# Nanobody substitutions at an interface with NusG

The target is NusG, a bacterial transcription termination and antitermination protein. Its site combines a short helical stretch with neighbouring strands and loops.

Target sequence: MSEAKWYVVHTYSGYENKVKVDIEKTIENRHLEDQILEVRVPLQEVAELKNGALKQVQKKMFPGYVLLNMVMNDDTWYVVRNTRGVTGFVGPGSKPVPLTEEEMLPLGIKKEEIQVDFAEGDTVVVTGGAWKDTVGVITALNVQKQTATINVELFGRETPVEISFAEIKQM

Starting nanobody (VHH): DVQLQASGGGSVQAGGSLRLSCVASQNIFSGAAVGWYRQVPGSQRERVALIGSVVIMYAGSVEGRFTISRDNAKNSIYLQMNNLKPEDSAVYYCRAYKGRAYWGQGTQVTVSS

Predicted starting complex, target first:
């Protein structure tokens, strides 16, 4: 079975959301949900100073581009290429080429994770938050949440607390 | 350990050009996704350009004026910045993605009107 992969199409600037909506409508009308799995306008949150306060706003990473998680074949290619506002697939030689793993990170398809060399049994110190300066031993790691569980003494008992990787360091 | 060294910043009048370079201490750019980012005080870093195996992409505000390029033999990436505007003033950073992310220290670009 052909697998879905991530592709990039170029659009006219300002057409990104229209292209997304139109492709999603075509997916529904032609029952292509198993072949065109996701249409995404690449966004990032950006802090802007507005009226003296920082506000989080969504900003297009690269205007004029739309990402597609799709099985590539003549039918899916035709549907996407003929959507109003699409100028073509991105790739060397103008042929659709799936994104590499390394390209997925900066485009927001995969989340960037803090690489850690922490392990269960390591002694760490909490560097911030309510537990700052507490020393404890790591009992569990959760890479998806980017947290470690450490035992701290509370009311004479060891109590597990979950602390962000960003708020601990090894001793 | 991989280090990225960015250089080529400076002061220039509006309409001028600058060329930024980012040199890696090891062969990291081959097969990597590599980008230039910029940051003004009080804002988060924003993406300016990306070069990978499949895509070359630019922020809309710089498209047509900036060109990202890669020279794997010299372990270097470049950002040619033409027709500079005061809005382009920022600290510019290079970043490489290969297995993990690597950042360079910034180089200041100042464009006076």
């Amino acid at each position: 079975m052909s697998e879905a992969k991530w592709y990039v199409v170029h659009t006219y600037s300002g057409y990104e959301n229209k292209v997304k909506v139109d492709i999603e409508k075509t997916i529904e009308n032609r029952h292509l949900e198993d072949q065109i799995l996701e249409v995404r306008v690449p966004l990032q949150e950006v802090a802007e100073l507005k009226n003296g306060a920082l506000k989080q706003v969504q900003k297009k990473m690269f205007p004029g581009y739309v990402l597609l998680n799709m099985v590539m074949n003549d039918d899916t290619w035709y549907v996407v290429r003929n959507t109003r506002g699409v100028t073509g697939f991105v790739g060397p030689g103008s042929k659709p080429v799936p994104l590499t793993e390394e390209e997925m990170l900066p485009l927001g398809i995969k989340k960037e994770e803090i690489q850690v060399d922490f392990a269960e049994g390591d002694t760490v110190v909490v560097t911030g938050g309510a537990w700052k300066d507490t020393v404890g031993v790591i009992t569990a790691l959760n890479v998806q949440k980017q947290t470690a569980t450490i035992n701290v003494e509370l009311f004479g008992r060891e109590t597990p607390v979950e602390i962000s990787f960003a708020e601990i360091k090894q001793m | 350990d991989v280090q990225l060294q960015a250089s080529g910043g400076g002061s220039v009048q509006a309409g001028g050009s600058l060329r930024l370079s980012c040199v890696a201490s090891q062969n990291i750019f081959s097969g990597a996704a590599v980008g230039w980012y910029r940051q003004v005080p009080g804002s988060q870093r924003e993406r300016v350009a990306l070069i990978g195996s499949v895509v070359i992409m630019y922020a809309g505000s710089v498209e047509g004026r900036f060109t990202i390029s890669r020279d794997n033999a010299k372990n270097s990436i470049y950002l040619q910045m033409n027709n500079l505007k005061p809005e382009d003033s920022a600290v510019y950073y290079c970043r490489a993605y290969k297995g993990r992310a690597y950042w360079g220290q910034g180089t200041q670009v100042t464009v006076s009107s």

Residues are numbered sequentially along each chain, without an antibody numbering scheme. All structures and outcomes come from computational prediction, and no assay stands behind them. Each candidate is built from, and compared with, the best design so far.

## Contacts with the helix and the Phe62 loop

The complex between NusG and the A33S variant is predicted to bind far less tightly than the starting design. The binder's Ala33, in CDR1, rests against the target's Glu102 and Glu103. Serine adds only a hydroxyl, which may be awkward to bury there, but the variant has no reliable placement from which to judge.

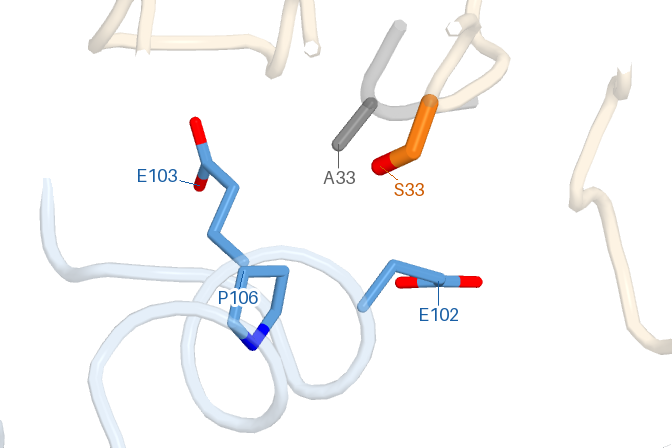
A33S near the target's Glu102, Glu103 and Pro106, with the old side chain gray, the new one orange and target residues blue. Each close-up shows one of several predicted models, with close polar atoms joined by dashes; a bond that most other predictions lack is treated as absent in the text.

L50Y, within CDR2, strongly disfavors binding in the model. The binder's Leu50 sits against a nonpolar patch formed by the target's Phe62, Pro106 and Leu107. The variant cannot be placed with confidence, perhaps because a rigid ring does not fit where leucine does.

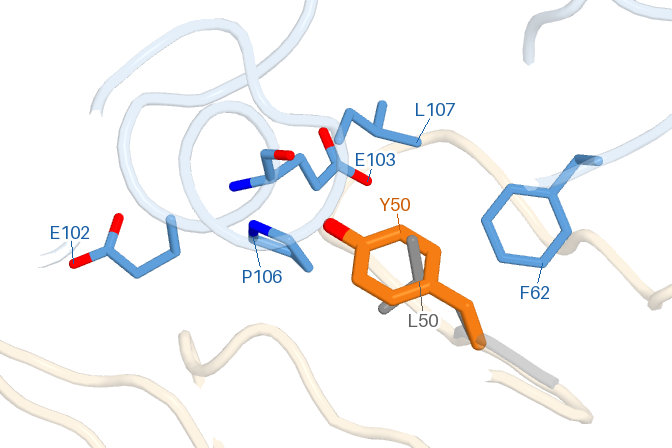
L50Y laid onto the earlier design's pose, with the target's Phe62, Glu102, Glu103, Pro106 and Leu107.

Following A59F, predicted binding is sharply reduced. The binder's Ala59, in CDR2, only grazes the target's Met61 and Phe62. Phenylalanine might suit such nonpolar neighbours, but no dependable complex emerges, which suggests too little room.

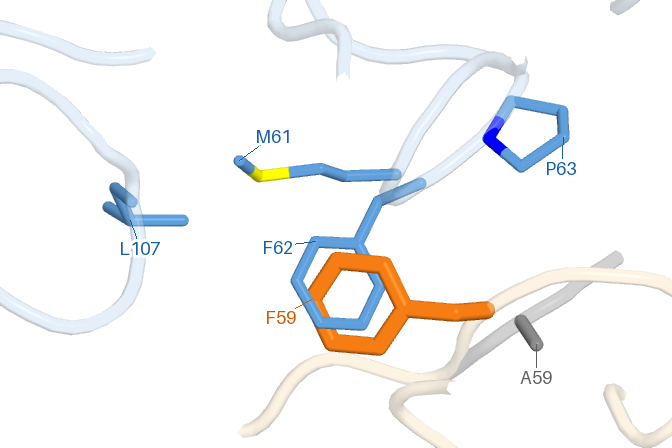
A59F laid onto the earlier design's pose, with the target's Met61, Phe62, Pro63 and Leu107.

## CDR3 and Glu112

The R95K substitution enhances predicted affinity and is carried forward. The binder's Arg95 forms a salt bridge with the target's Glu112, and Lys95 keeps it. Elsewhere, the binder's Val55 gains contact with the target's Val8. Lysine's slimmer charged group may let the nanobody settle differently, although the contacts do not establish this.

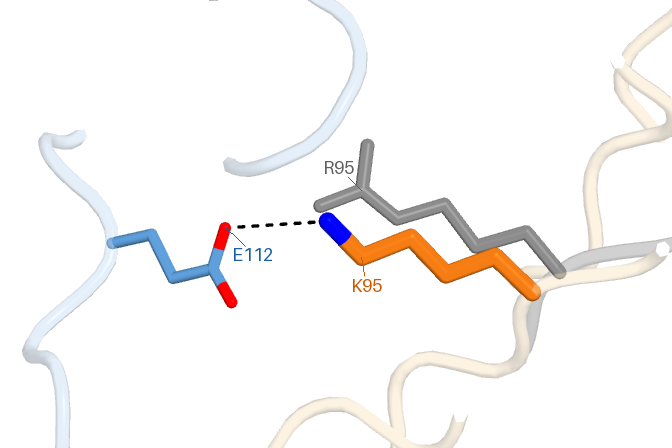
R95K with the target's Glu112.

## CDR2 across the site

The I56R variant is expected to bind about as tightly as the best design so far, and it is not retained. The binder's Ile56 makes a backbone hydrogen bond to the target's Tyr65, whereas Arg56 merely brushes that residue. The contact between binder Val55 and target Val8 also disappears. Tolerance of so different a side chain suggests that it contributes little to the interface.

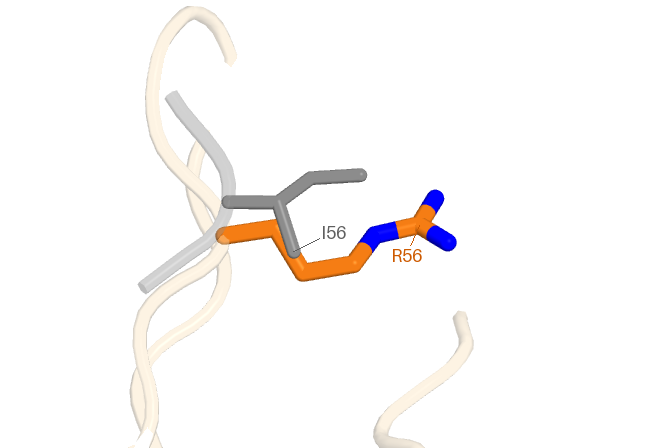
I56R, with no target residue close enough to be drawn.

V54L strongly disfavors predicted binding. The binder's Val54 lies against the target's Val97, Leu99 and Glu103, with a backbone hydrogen bond to Glu103. Leu54 keeps Val97 and reaches Pro92 but gives up the rest, and binder Val55 loses both Val8 and its own backbone bond to Glu103. New contacts from binder Arg47 to target Phe62 and from binder Tyr58 to target Tyr65 apparently fail to compensate.

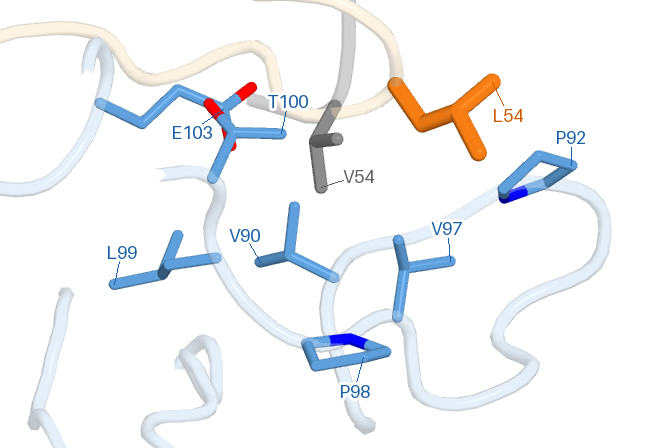
V54L with the target's Val90, Pro92, Val97, Pro98, Leu99, Thr100 and Glu103.

Following G52D, modelled binding falls steeply. The binder's Gly52 is in marginal contact with the target's Glu103. Aspartate would bring a negative charge next to that glutamate, so repulsion is a plausible cause, though the variant's position is too uncertain to confirm it.

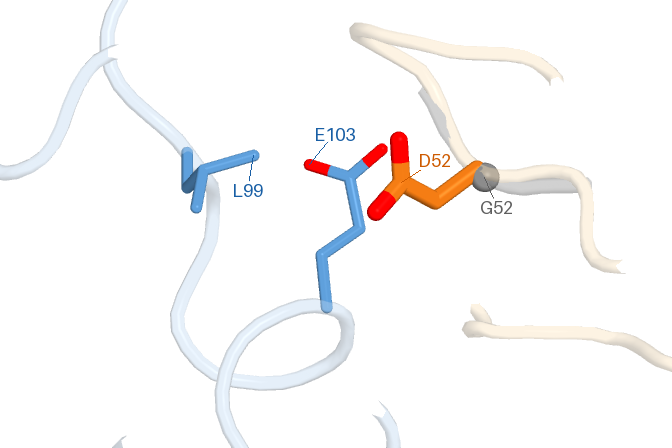
G52D laid onto the earlier design's pose, with the target's Leu99 and Glu103.

The L50Y substitution, now made alongside Lys95, again greatly reduces predicted affinity. Leucine's contacts with the target's Phe62, Pro106 and Leu107 give way to a complex that cannot be reliably modelled. The repeated result supports a poor fit for tyrosine on this patch.

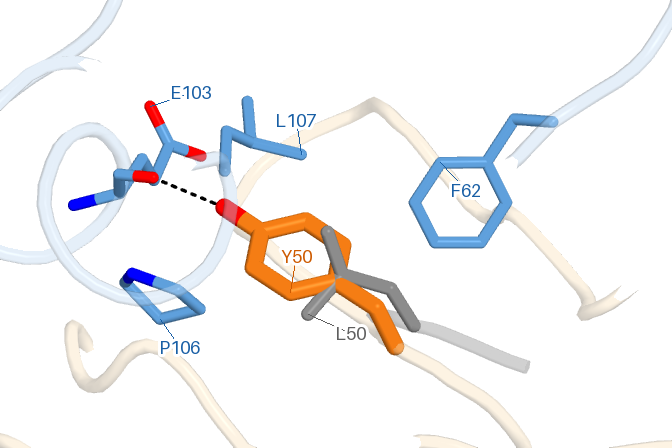
L50Y with the target's Phe62, Glu103, Pro106 and Leu107.

The G52L variant is predicted to bind more tightly and becomes the best design so far. Where glycine has no side chain, Leu52 presses against the target's Glu103 and Leu107, probably filling a gap with nonpolar surface. The binder's framework also engages further: Ser43 hydrogen-bonds to target Gln56, Glu46 meets target Val46, and the Arg47 backbone bonds to target Gln44. In exchange, binder Ala33 loses target Glu102, and binder Val54 loses target Leu99 and its backbone bond to Glu103.

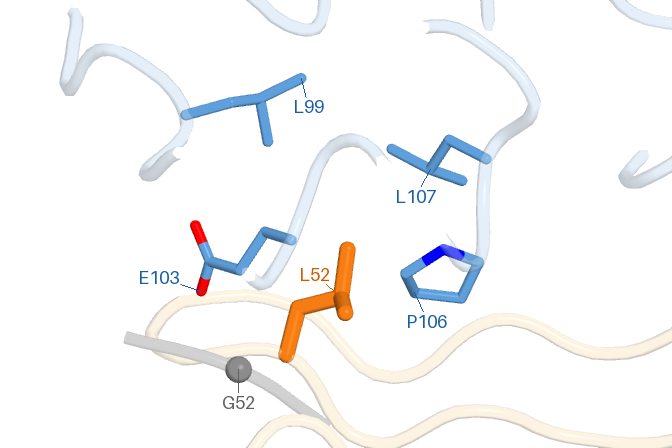
G52L with the target's Leu99, Glu103, Pro106 and Leu107.

V55Y strongly disfavors binding in the prediction. In the best design so far, the binder's Val55 nestles against the target's Tyr65 and Val90. No trustworthy arrangement is found with tyrosine, whose ring may overfill a space suited to valine.

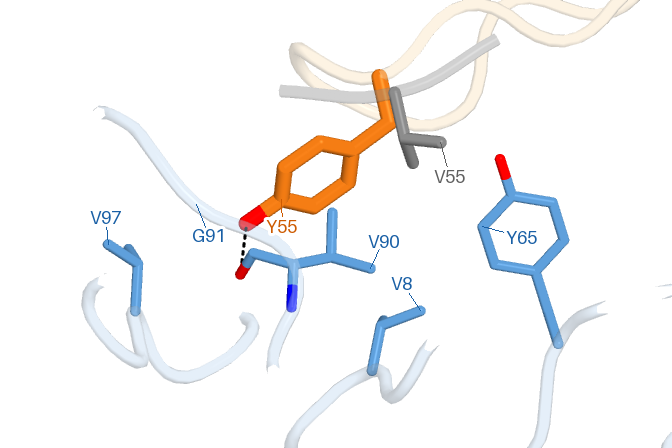
V55Y with the target's Val8, Tyr65, Val90, Gly91 and Val97.

Following L52Y, computed binding is greatly reduced. Tyr52 retains leucine's contacts with the target's Glu103 and Leu107, adds Phe62, Leu99 and Pro106, and hydrogen-bonds to the Glu103 backbone. However, the nanobody shifts. Its Ser30, Arg47 and Ser53 gain interactions with the target's Glu102, Met61 and Glu103, respectively, while the framework contacts acquired with Leu52 are lost. The ring appears to win local contacts at the expense of the overall fit.

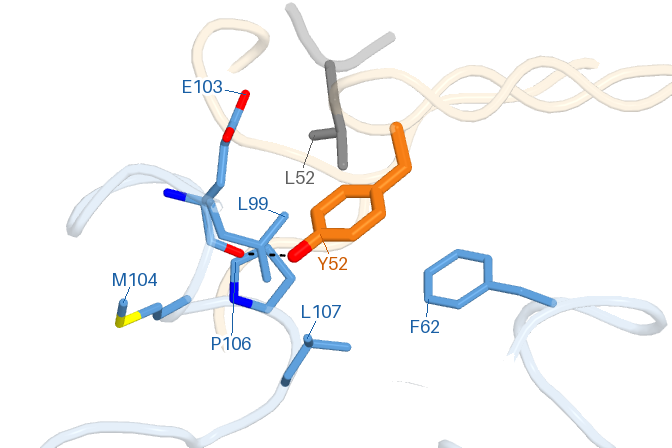
L52Y with the target's Phe62, Leu99, Glu103, Met104, Pro106 and Leu107.

The A59Y substitution lowers predicted affinity by a wide margin. The binder's Ala59 now lightly touches the target's Gln44, Met61, Phe62 and Pro63. Tyrosine, like phenylalanine, leaves the binding geometry unresolved, consistent with a space too shallow for a ring.

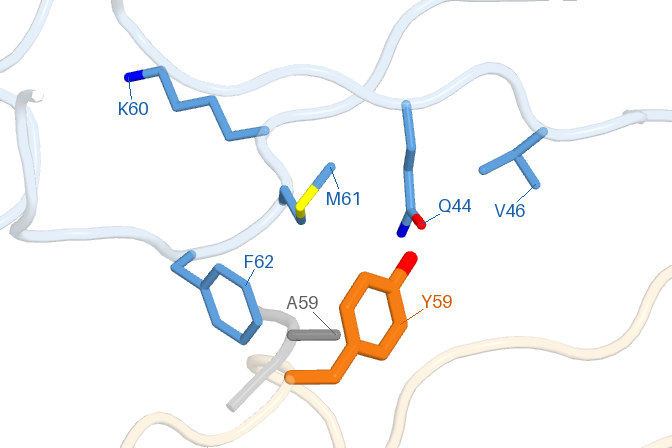
A59Y with the target's Gln44, Val46, Lys60, Met61 and Phe62.

## CDR1 and the tip of CDR2

The A33N variant is predicted to bind less tightly than the best design so far. Asn33 preserves alanine's contact with the target's Glu103 and adds a hydrogen bond to the Glu102 backbone, but binder Val54 loses target Val97. Together with A33S, this suggests that a polar group here costs more than it returns.

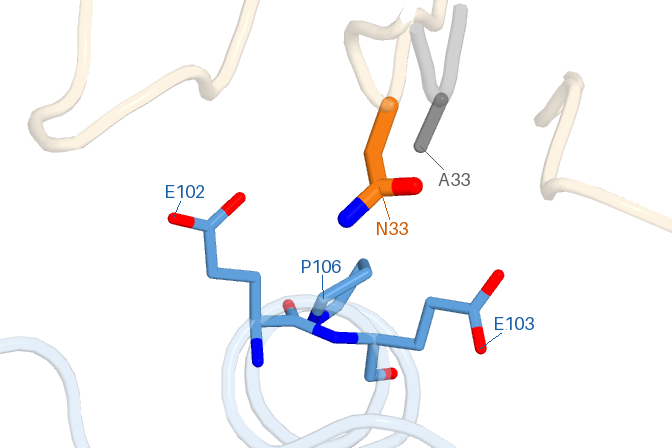
A33N with the target's Glu102, Glu103 and Pro106.

G31L, within CDR1, has an essentially neutral influence on predicted binding and is not carried forward. Both Gly31 and Leu31 only skim the target's Glu102, so the added side chain seems to find nothing to engage.

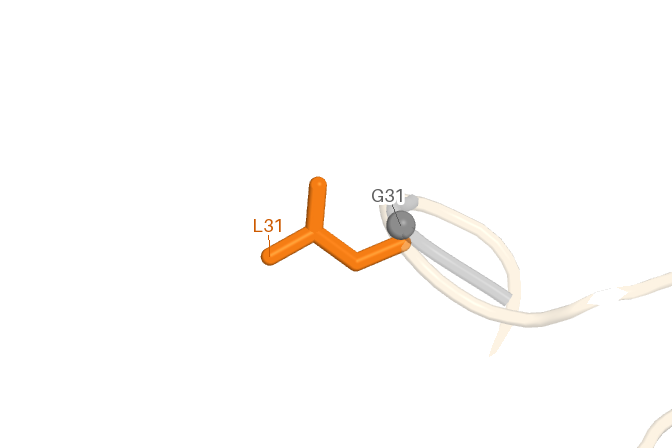
G31L, with no target residue close enough to be drawn.

Following V54Y, predicted binding is enhanced, and the substitution is kept. With Leu52 in place, the binder's Val54 touches the target's Val90, Gly91 and Val97. Tyr54 trades Val90 for Pro92, and flat aromatic rings often lie well against glycine and proline. Leu54 also reaches Pro92 yet fares poorly, so that contact alone is no explanation. Ring shape may matter, as may the presence of Leu52, which the V54L candidate lacks.

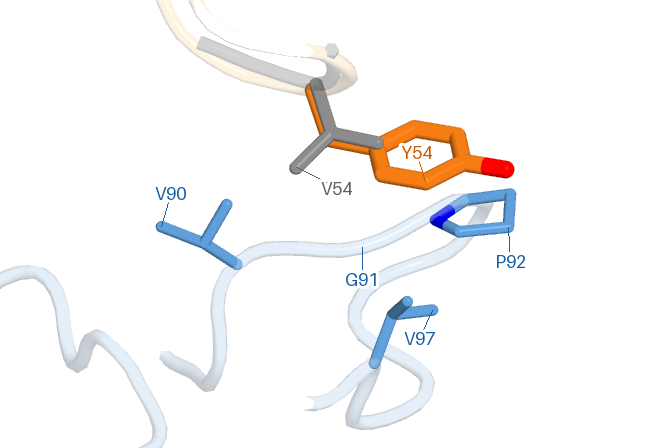
V54Y with the target's Val90, Gly91, Pro92 and Val97.

## The complex and the target's preferences

The best design overall is G52L+V54Y+R95K. It has a confidently modelled interface and is predicted to bind far better than the starting nanobody.

Final sequence: DVQLQASGGGSVQAGGSLRLSCVASQNIFSGAAVGWYRQVPGSQRERVALILSYVIMYAGSVEGRFTISRDNAKNSIYLQMNNLKPEDSAVYYCKAYKGRAYWGQGTQVTVSS

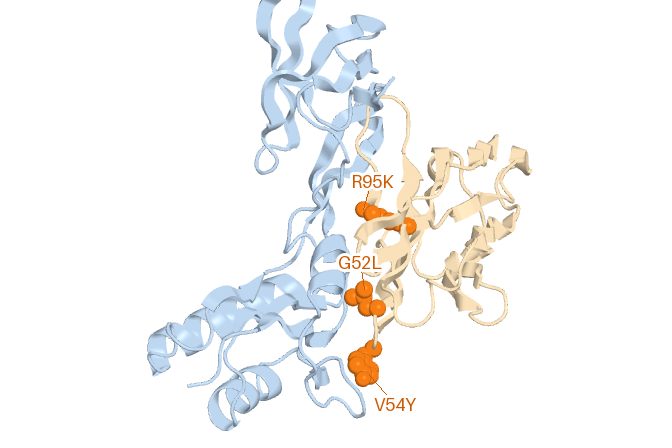
The whole final complex, with the target pale blue, the binder pale orange and the side chains that differ from the start as orange spheres.

The predictions favor a closely fitted, nonpolar CDR2. Leucines at binder positions 50 and 52 cover the target's Phe62, Pro106, Leu107 and Glu103, and valine at 55 suits Tyr65 and Val90. Alongside Leu52, tyrosine at 54 is favored against the target's Gly91, Pro92 and Val97. In CDR3, lysine at 95 is preferred to arginine opposite the target's Glu112.

The binder's Arg47, Met57 and Tyr97 extend the contact around the nonpolar patch, and its Ser53 hydrogen-bonds to the target's Glu103, although none of these is varied. Binder positions 31 and 56 tolerate the substitutions tried.

The predictions favor keeping alanine at binder positions 33 and 59. They disfavor serine or asparagine at 33, aspartate at 52, leucine at 54 alongside Gly52, and the aromatic rings tried at 50, 52, 55 and 59.